# Nanobody variants against a mycobacterial colicin D immunity domain

The target is a colicin D immunity protein domain-containing protein from Mycobacterium.

Target sequence: MFREDASVERMTAKYQELISRFINRGISAPEFQSLYVTVFKDDGDQVSGAEFKILDRLFADVDDYTADPELRETAGGLDDEQLRTCAREAYRKLYES

Starting nanobody, numbered sequentially along the chain: QVQLVESGGALVQPGGSLRLSCAASGFTFSVSSMRWYRQAPGKEREWVAGISNSGPFTKYEDSVKGRFTISRDDARNTVYLQMNSLKPEDTAVYYCAKPPNKLGPGEYSYWGQGTQVTVSS

Structure prediction before any mutation:
Amino acid sequence: MFREDASVERMTAKYQELISRFINRGISAPEFQSLYVTVFKDDGDQVSGAEFKILDRLFADVDDYTADPELRETAGGLDDEQLRTCAREAYRKLYES
Amino acid sequence: QVQLVESGGALVQPGGSLRLSCAASGFTFSVSSMRWYRQAPGKEREWVAGISNSGPFTKYEDSVKGRFTISRDDARNTVYLQMNSLKPEDTAVYYCAKPPNKLGPGEYSYWGQGTQVTVSS
């Protein structure tokens, strides 16, 4: 890949450990939701492109995550393992060649 | 401006099939989950099916599992509900919905106008 843009790497580097910790069960889904939202909303290094689209898609998955099983049963939304699958796919696209 | 326009509702006999469509505009469809709801006369609106933007993952209310299939076409900004083995109990106005963006702009659900599905002999 010719893309060696320092601004893209600065953006994506902010998420790698957080996403990895959730994938590997080092933090819970509610913790991941809270932390991902904070990092994403405070990110001053966001730049448009394929990498941002992956991060934005994961933000939408985080927003769709529903911890309460009763609400999930009557209104839909992702459960913990579905969110983890989304995070694993984002990690693969961003950090694994 | 978010717009959701449902179509495909009709009168069908029990055991029949219908495919509903929902054309979406005014938001980035590919990063939004989508829902179908229905409202029978005199009843509260109820969730029927949902589809995530990633995966995608689908989920269904118990009474429609195995009979209804939600799908999406991100290139056409359209969500579908394929309804098979229709029963009189499925009679309702069906609504496409965009759930609220709880973590960003758009704190409210957005709804279409609905499309009438009637299942009777």

All structures here, and all judgements of whether a replacement helps binding, are computed rather than measured.

## 1. K102N+G104E

When introduced into this binder, K102N+G104E is predicted to impair binding. In the binder's CDR3 loop, Lys102 hydrogen-bonds to target Asp63, while Gly104 grazes target Lys41. The variant cannot be placed reliably on the target, so neither replacement can be singled out.

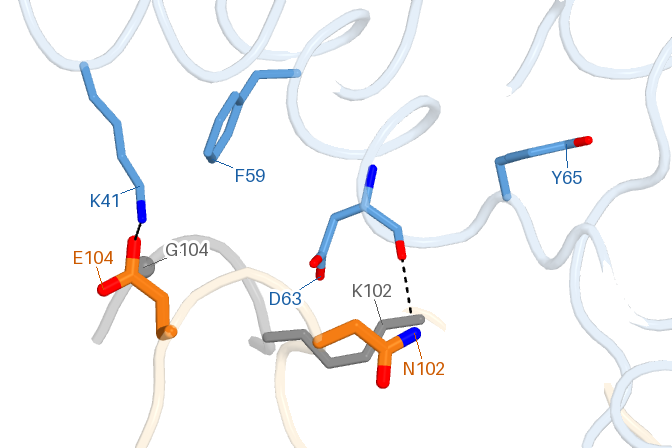
K102N+G104E near target Lys41, Phe59, Asp63 and Tyr65, with old side chains gray, new ones orange and target residues blue. In every panel, a dashed line is a polar contact in that particular model; the text follows the consensus of the predictions, so the two can differ.

## 2. P100Y

Following P100Y, the target is expected to be bound far worse than by the running best. Binder Pro100 only brushes target Asp63, and the variant has no dependable pose. Proline restricts the backbone, so its value may lie in shaping CDR3.

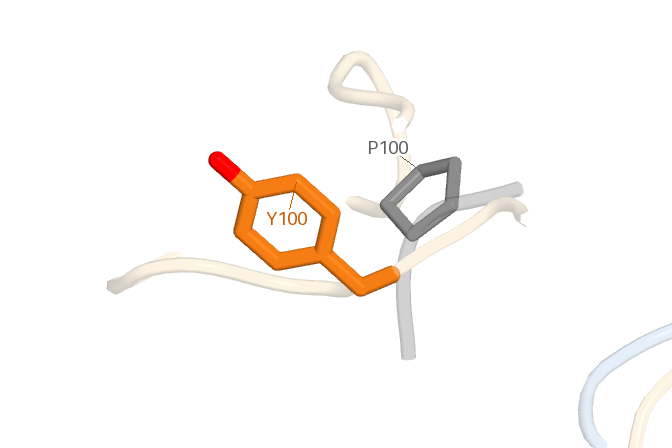
P100Y, laid onto the earlier design's pose.

## 3. N53D+S54A

When N53D+S54A is introduced into the running best, predicted binding is greatly weakened. In CDR2, Asn53 and Ser54 both contact target Arg57 and hydrogen-bond to target Asp61. The new arrangement is uncertain, but aspartate could repel Asp61, and alanine has no hydroxyl to offer it.

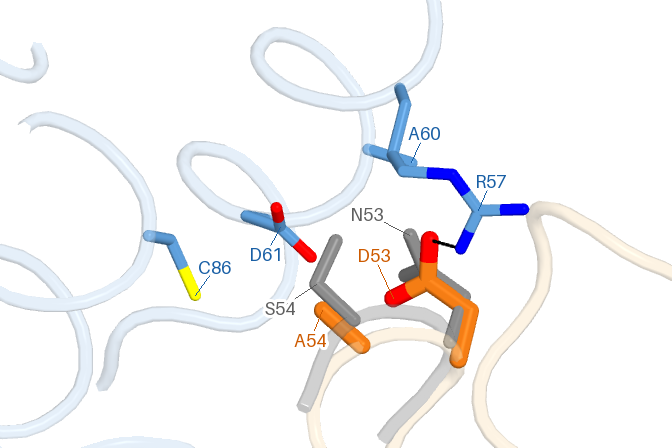
N53D+S54A beside target Arg57, Ala60 and Asp61.

## 4. V31T

The V31T variant's computed affinity is higher than that of the running best. In CDR1, Val31 rests against target Arg57, whereas Thr31 only skims target Asp56, Arg57 and Ala60. The contacts do not explain the gain, though a polar side chain may suit this charged surface. V31T is carried forward.

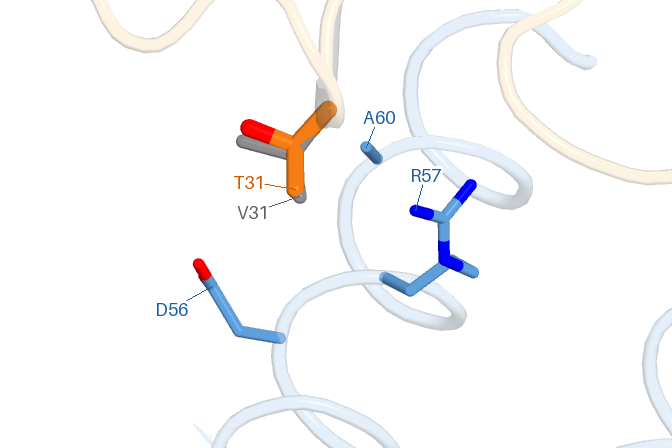
V31T beside target Asp56, Arg57 and Ala60.

## 5. F57L

On this prediction, F57L would make binding much weaker. Phe57, in CDR2, lies against target Leu78, Gln82, Thr85 and Cys86. Leucine is also hydrophobic yet yields no trustworthy pose, suggesting that the ring's size or flatness matters.

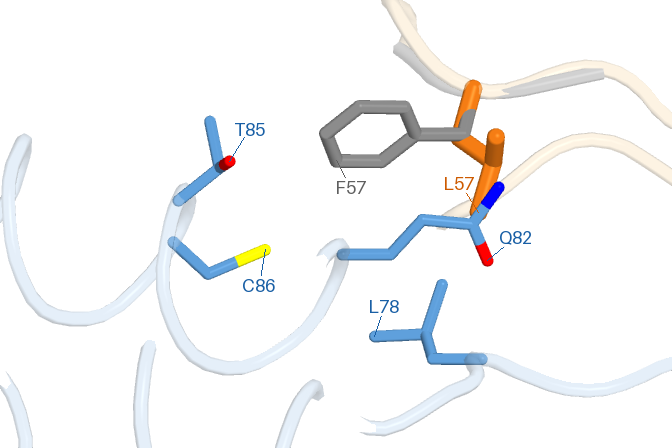
F57L laid onto the earlier pose, with target Leu78, Gln82, Thr85 and Cys86.

## 6. P56L+L103F

Under the P56L+L103F variant, interaction with the target is predicted to be favoured. In CDR3, Phe103 keeps leucine's backbone hydrogen bonds to target Lys41 and Asp63 and its packing against Val37, while trading target Val62 for Gln33. In CDR2, Leu56 grazes target Thr85, where proline had no lasting contact.

Binder Asn53 loses its backbone bond to target Arg57, and binder Ser54 its bond to target Asp61, but a like-charge approach between binder Lys59 and target Arg72 also disappears. Either replacement could supply the gain, and both are carried forward.

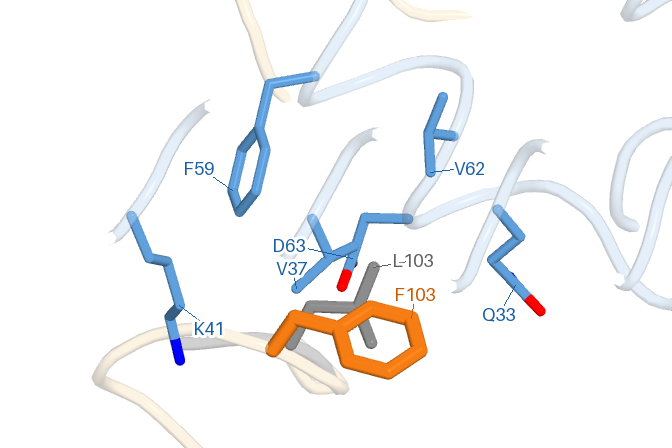
L103F among target Gln33, Val37, Lys41 and Asp63.

## 7. L56K+P100S

Introduced into this binder, L56K+P100S severely impairs modelled binding. Binder Lys56 lightly meets target Glu89 as well as Thr85, and binder Ser100, like proline, hardly reaches target Asp63. These contacts leave the loss unexplained; a looser CDR3 is one possibility.

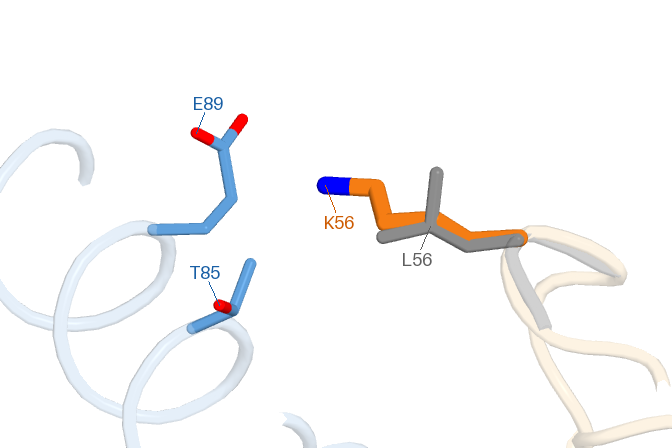
L56K beside target Thr85 and Glu89.

## 8. F57N

Following F57N, the target is predicted to be bound far worse than by the running best. No reliable pose emerges. A small polar amide probably cannot cover the target patch around Leu78 and Cys86 as the binder's ring does.

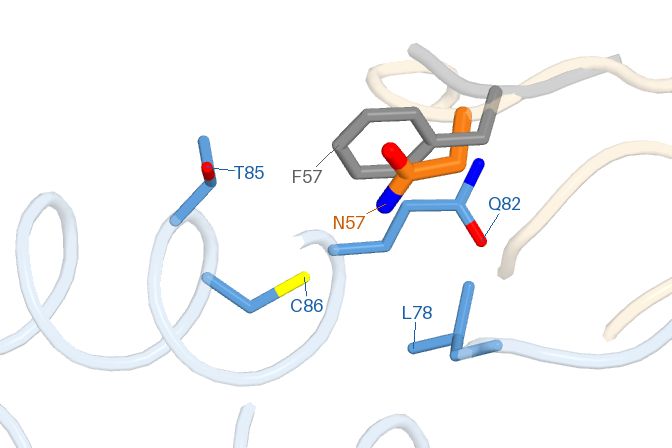
F57N with target Leu78, Gln82, Thr85 and Cys86.

## 9. R35N

When R35N is introduced into the running best, computed binding is left essentially unchanged. In CDR1, Asn35 keeps the hydrogen bond to target Ala75's backbone but gives up arginine's salt bridge to target Asp64 and packing against Gly76. That bridge therefore seems dispensable here, although the running best retains Arg35.

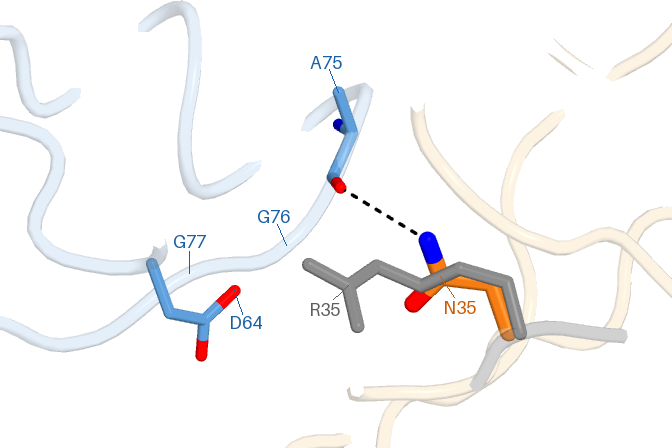
R35N beside target Asp64, Ala75 and Gly76.

## 10. F57T+K102F

The F57T+K102F variant's predicted affinity is far lower than that of the running best. The binder loses both the ring facing target Leu78 and the lysine that hydrogen-bonds to the target backbone at Asp63 and Tyr65. Either loss could matter, and the new contacts are unresolved.

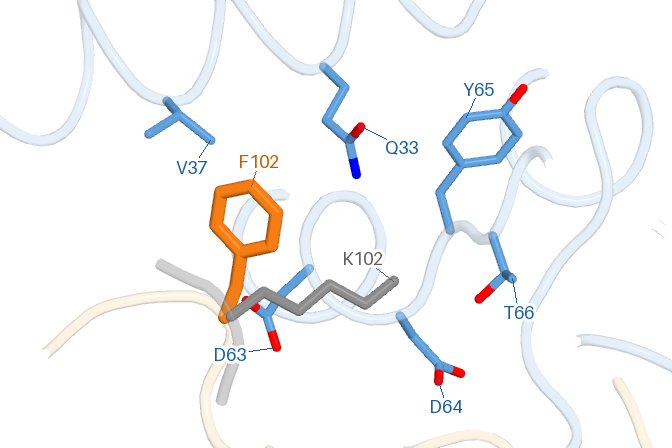
K102F laid onto the earlier pose, near target Asp63, Asp64 and Tyr65.

## 11. S54R+F103N

On this prediction, S54R+F103N would make binding much weaker. Where serine only brushed target Arg57, binder Arg54 lies against it and forms salt bridges with target Asp61 and Glu89. Binder Asn103 keeps the backbone bonds and adds a hydrogen bond to target Asp63, but no longer packs against it or target Gln33. The lost ring may outweigh these polar gains, though arginine could carry its own cost.

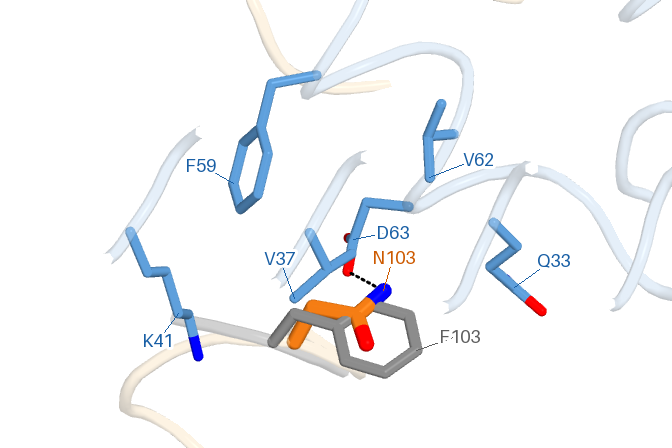
F103N among target Gln33, Val37, Lys41 and Asp63.

## 12. N101Y+K102Y

Under the N101Y+K102Y variant, the modelled interaction is strongly disfavoured. In CDR3, Tyr101 covers target Phe59, Ala60 and Asp63, where asparagine made little contact. However, binder Tyr102 loses lysine's bonds to the target backbone at Asp63 and Tyr65. Binder Lys59 also loses its salt bridge to target Glu73 and nears the like-charged target Arg72. Extra packing apparently fails to repay these costs.

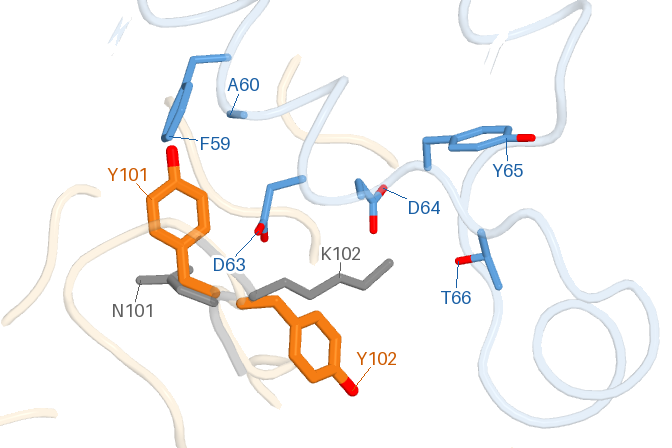
N101Y+K102Y near target Phe59, Ala60, Asp63 and Tyr65.

## 13. S33R+G104I

When introduced into this binder, S33R+G104I improves predicted binding. In CDR1, Arg33 exchanges serine's hydrogen bond to target Asp64 for packing there and a salt bridge with target Asp63. Binder Ile104 settles against target Phe59, which glycine did not, and binder Asn101 and Phe103 join it, although Phe103 loses its backbone bond to Asp63. Charge pairing, hydrophobic burial or both may be responsible. Both replacements are carried forward.

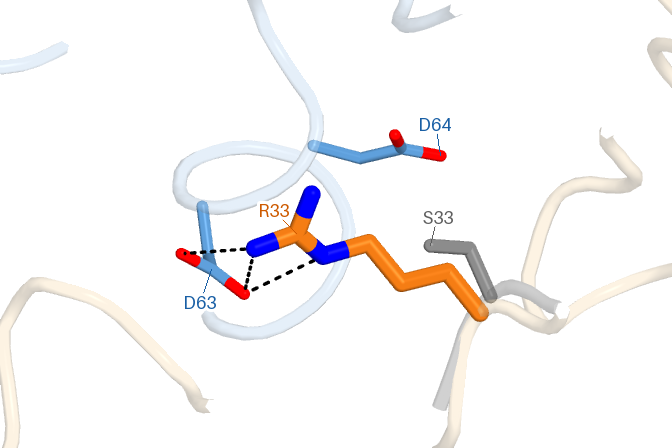
S33R beside target Asp63 and Asp64.

## 14. P100L

Following P100L, the target is expected to be bound far worse than by the running best. Leucine, like proline, scarcely meets target Asp63, and binder Arg33 and Lys102 even gain salt bridges, though binder Lys59 approaches target Arg72. Every variant lacking Pro100 has fared badly, which points to loop shape more than direct contact.

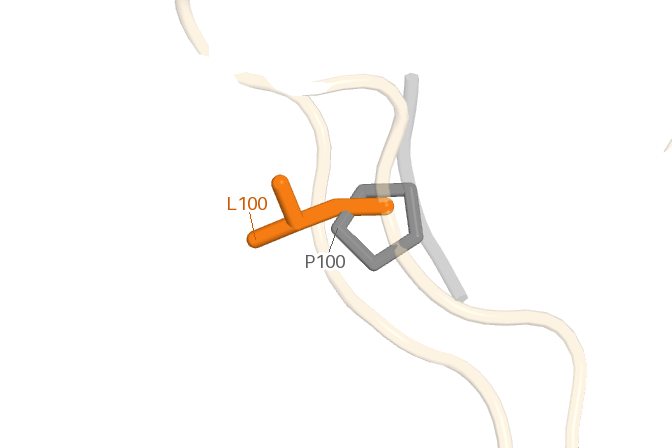
P100L in close-up.

## 15. F57T+K102R

When F57T+K102R is introduced into the running best, computed binding is greatly weakened. Arginine preserves the binder's positive charge at position 102, yet no credible pose results. Given F57L and F57N, losing the ring against target Leu78 and Cys86 is the likelier cause, but K102R is not tested alone.

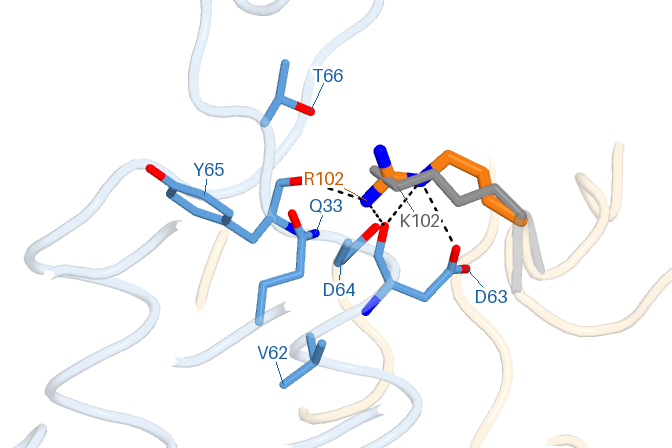
K102R near target Asp63, Asp64 and Tyr65.

## 16. S30L+R33S

The S30L+R33S variant's predicted affinity is about the same as that of the running best. In CDR1, Leu30 keeps serine's backbone bond to target Arg57, while Ser33 gives up the salt bridge to target Asp63. New contacts from binder Thr31 and Asn53 to target Arg57 may compensate. Arg33 thus appears inessential in this setting, and the running best is unchanged.

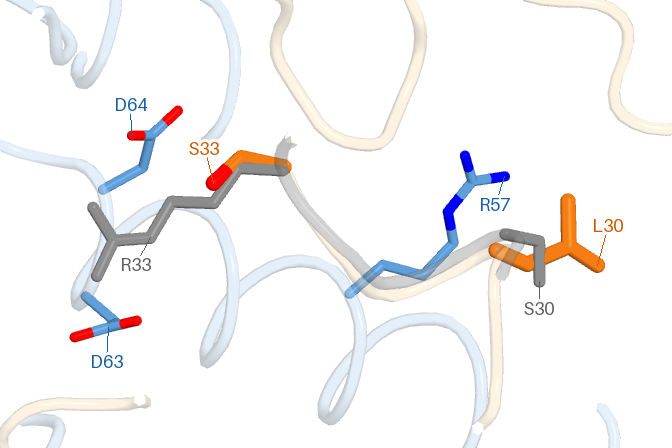
S30L+R33S with target Arg57, Asp63 and Asp64.

## 17. N53R+E107Q

On this prediction, N53R+E107Q would make binding much weaker. Binder Asn53 sits against target Ala60 and hydrogen-bonds to target Arg57 and Asp61, whereas Glu107 in CDR3 has no persistent target contact. A long arginine might crowd this site or repel Arg57, but the variant's placement is too uncertain to tell.

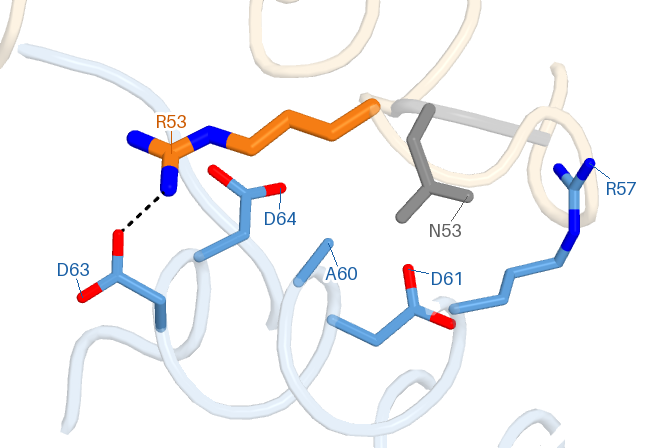
N53R near target Arg57, Ala60 and Asp61.

## 18. N53S+I104N

Under the N53S+I104N variant, interaction is predicted to be strongly disfavoured. Binder Ser53 still hydrogen-bonds to target Arg57 and Asp61 but loses packing against Ala60. Binder Asn104 only skims target Phe59, and binder Asn101 also loses its packing there. Poorer hydrophobic coverage is a plausible cause, with either replacement contributing.

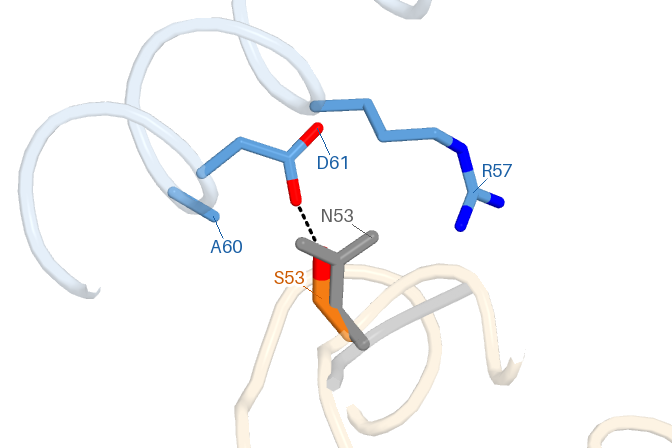
N53S beside target Arg57, Ala60 and Asp61.

## 19. R35K+F103D

Introduced into this binder, R35K+F103D severely impairs modelled binding. The variant has no reliable pose. Since binder position 35 tolerated asparagine, suspicion falls on binder Asp103, which would bring a negative charge to target Val37, Phe59 and Val62, beside the acidic Asp63.

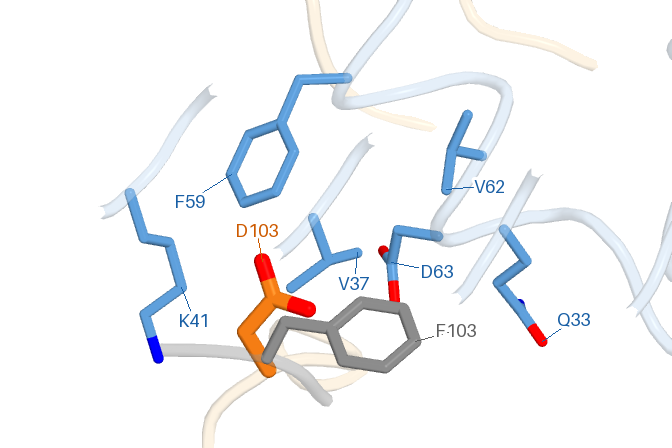
F103D laid onto the earlier pose, with target Val37, Phe59, Val62 and Asp63.

## The overall best design

The best design carries V31T+S33R+P56L+L103F+G104I. It is predicted to bind far better than the start, with a confidently modelled interface.

Final sequence: QVQLVESGGALVQPGGSLRLSCAASGFTFSTSRMRWYRQAPGKEREWVAGISNSGLFTKYEDSVKGRFTISRDDARNTVYLQMNSLKPEDTAVYYCAKPPNKFIPGEYSYWGQGTQVTVSS

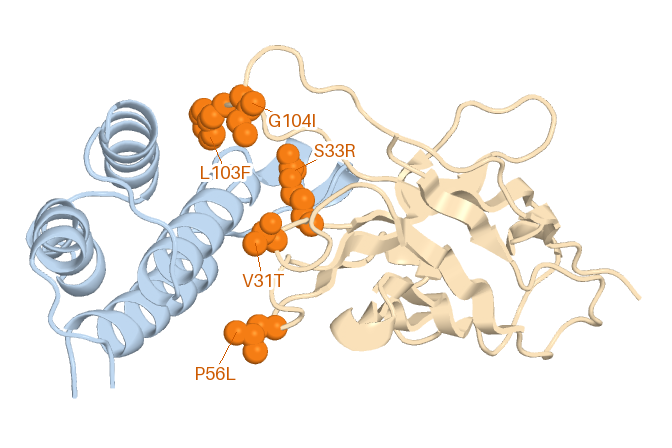
The whole final complex, with the target pale blue, the binder pale orange and side chains that differ from the start as orange spheres.

## What this target wants from a binder

The predictions favour aromatic rings at binder positions 57 and 103, the first against target Leu78, Gln82, Thr85 and Cys86, the second against target Val37, Phe59 and Val62. Hydrophobic Ile104 adds coverage of target Phe59. The evidence for 103 and 104 comes only from paired replacements, as does that for Leu56. Framework Trp47 lies along target Glu73 to Gly76 but is never varied.

Among polar binder residues, the favoured design uses threonine at 31, a compact asparagine at 53 that bonds to target Arg57 and Asp61, and lysine at 102 for the target backbone at Asp63 and Tyr65. Binder Arg33 and Arg35 pair with target Asp63 and Asp64, although each seems replaceable.

The predictions argue against shrinking binder Phe57, placing small polar or acidic side chains at 103, and replacing Pro100 despite its slight contact. They also caution against judging a variant by added salt bridges, which can accompany a large loss in computed binding.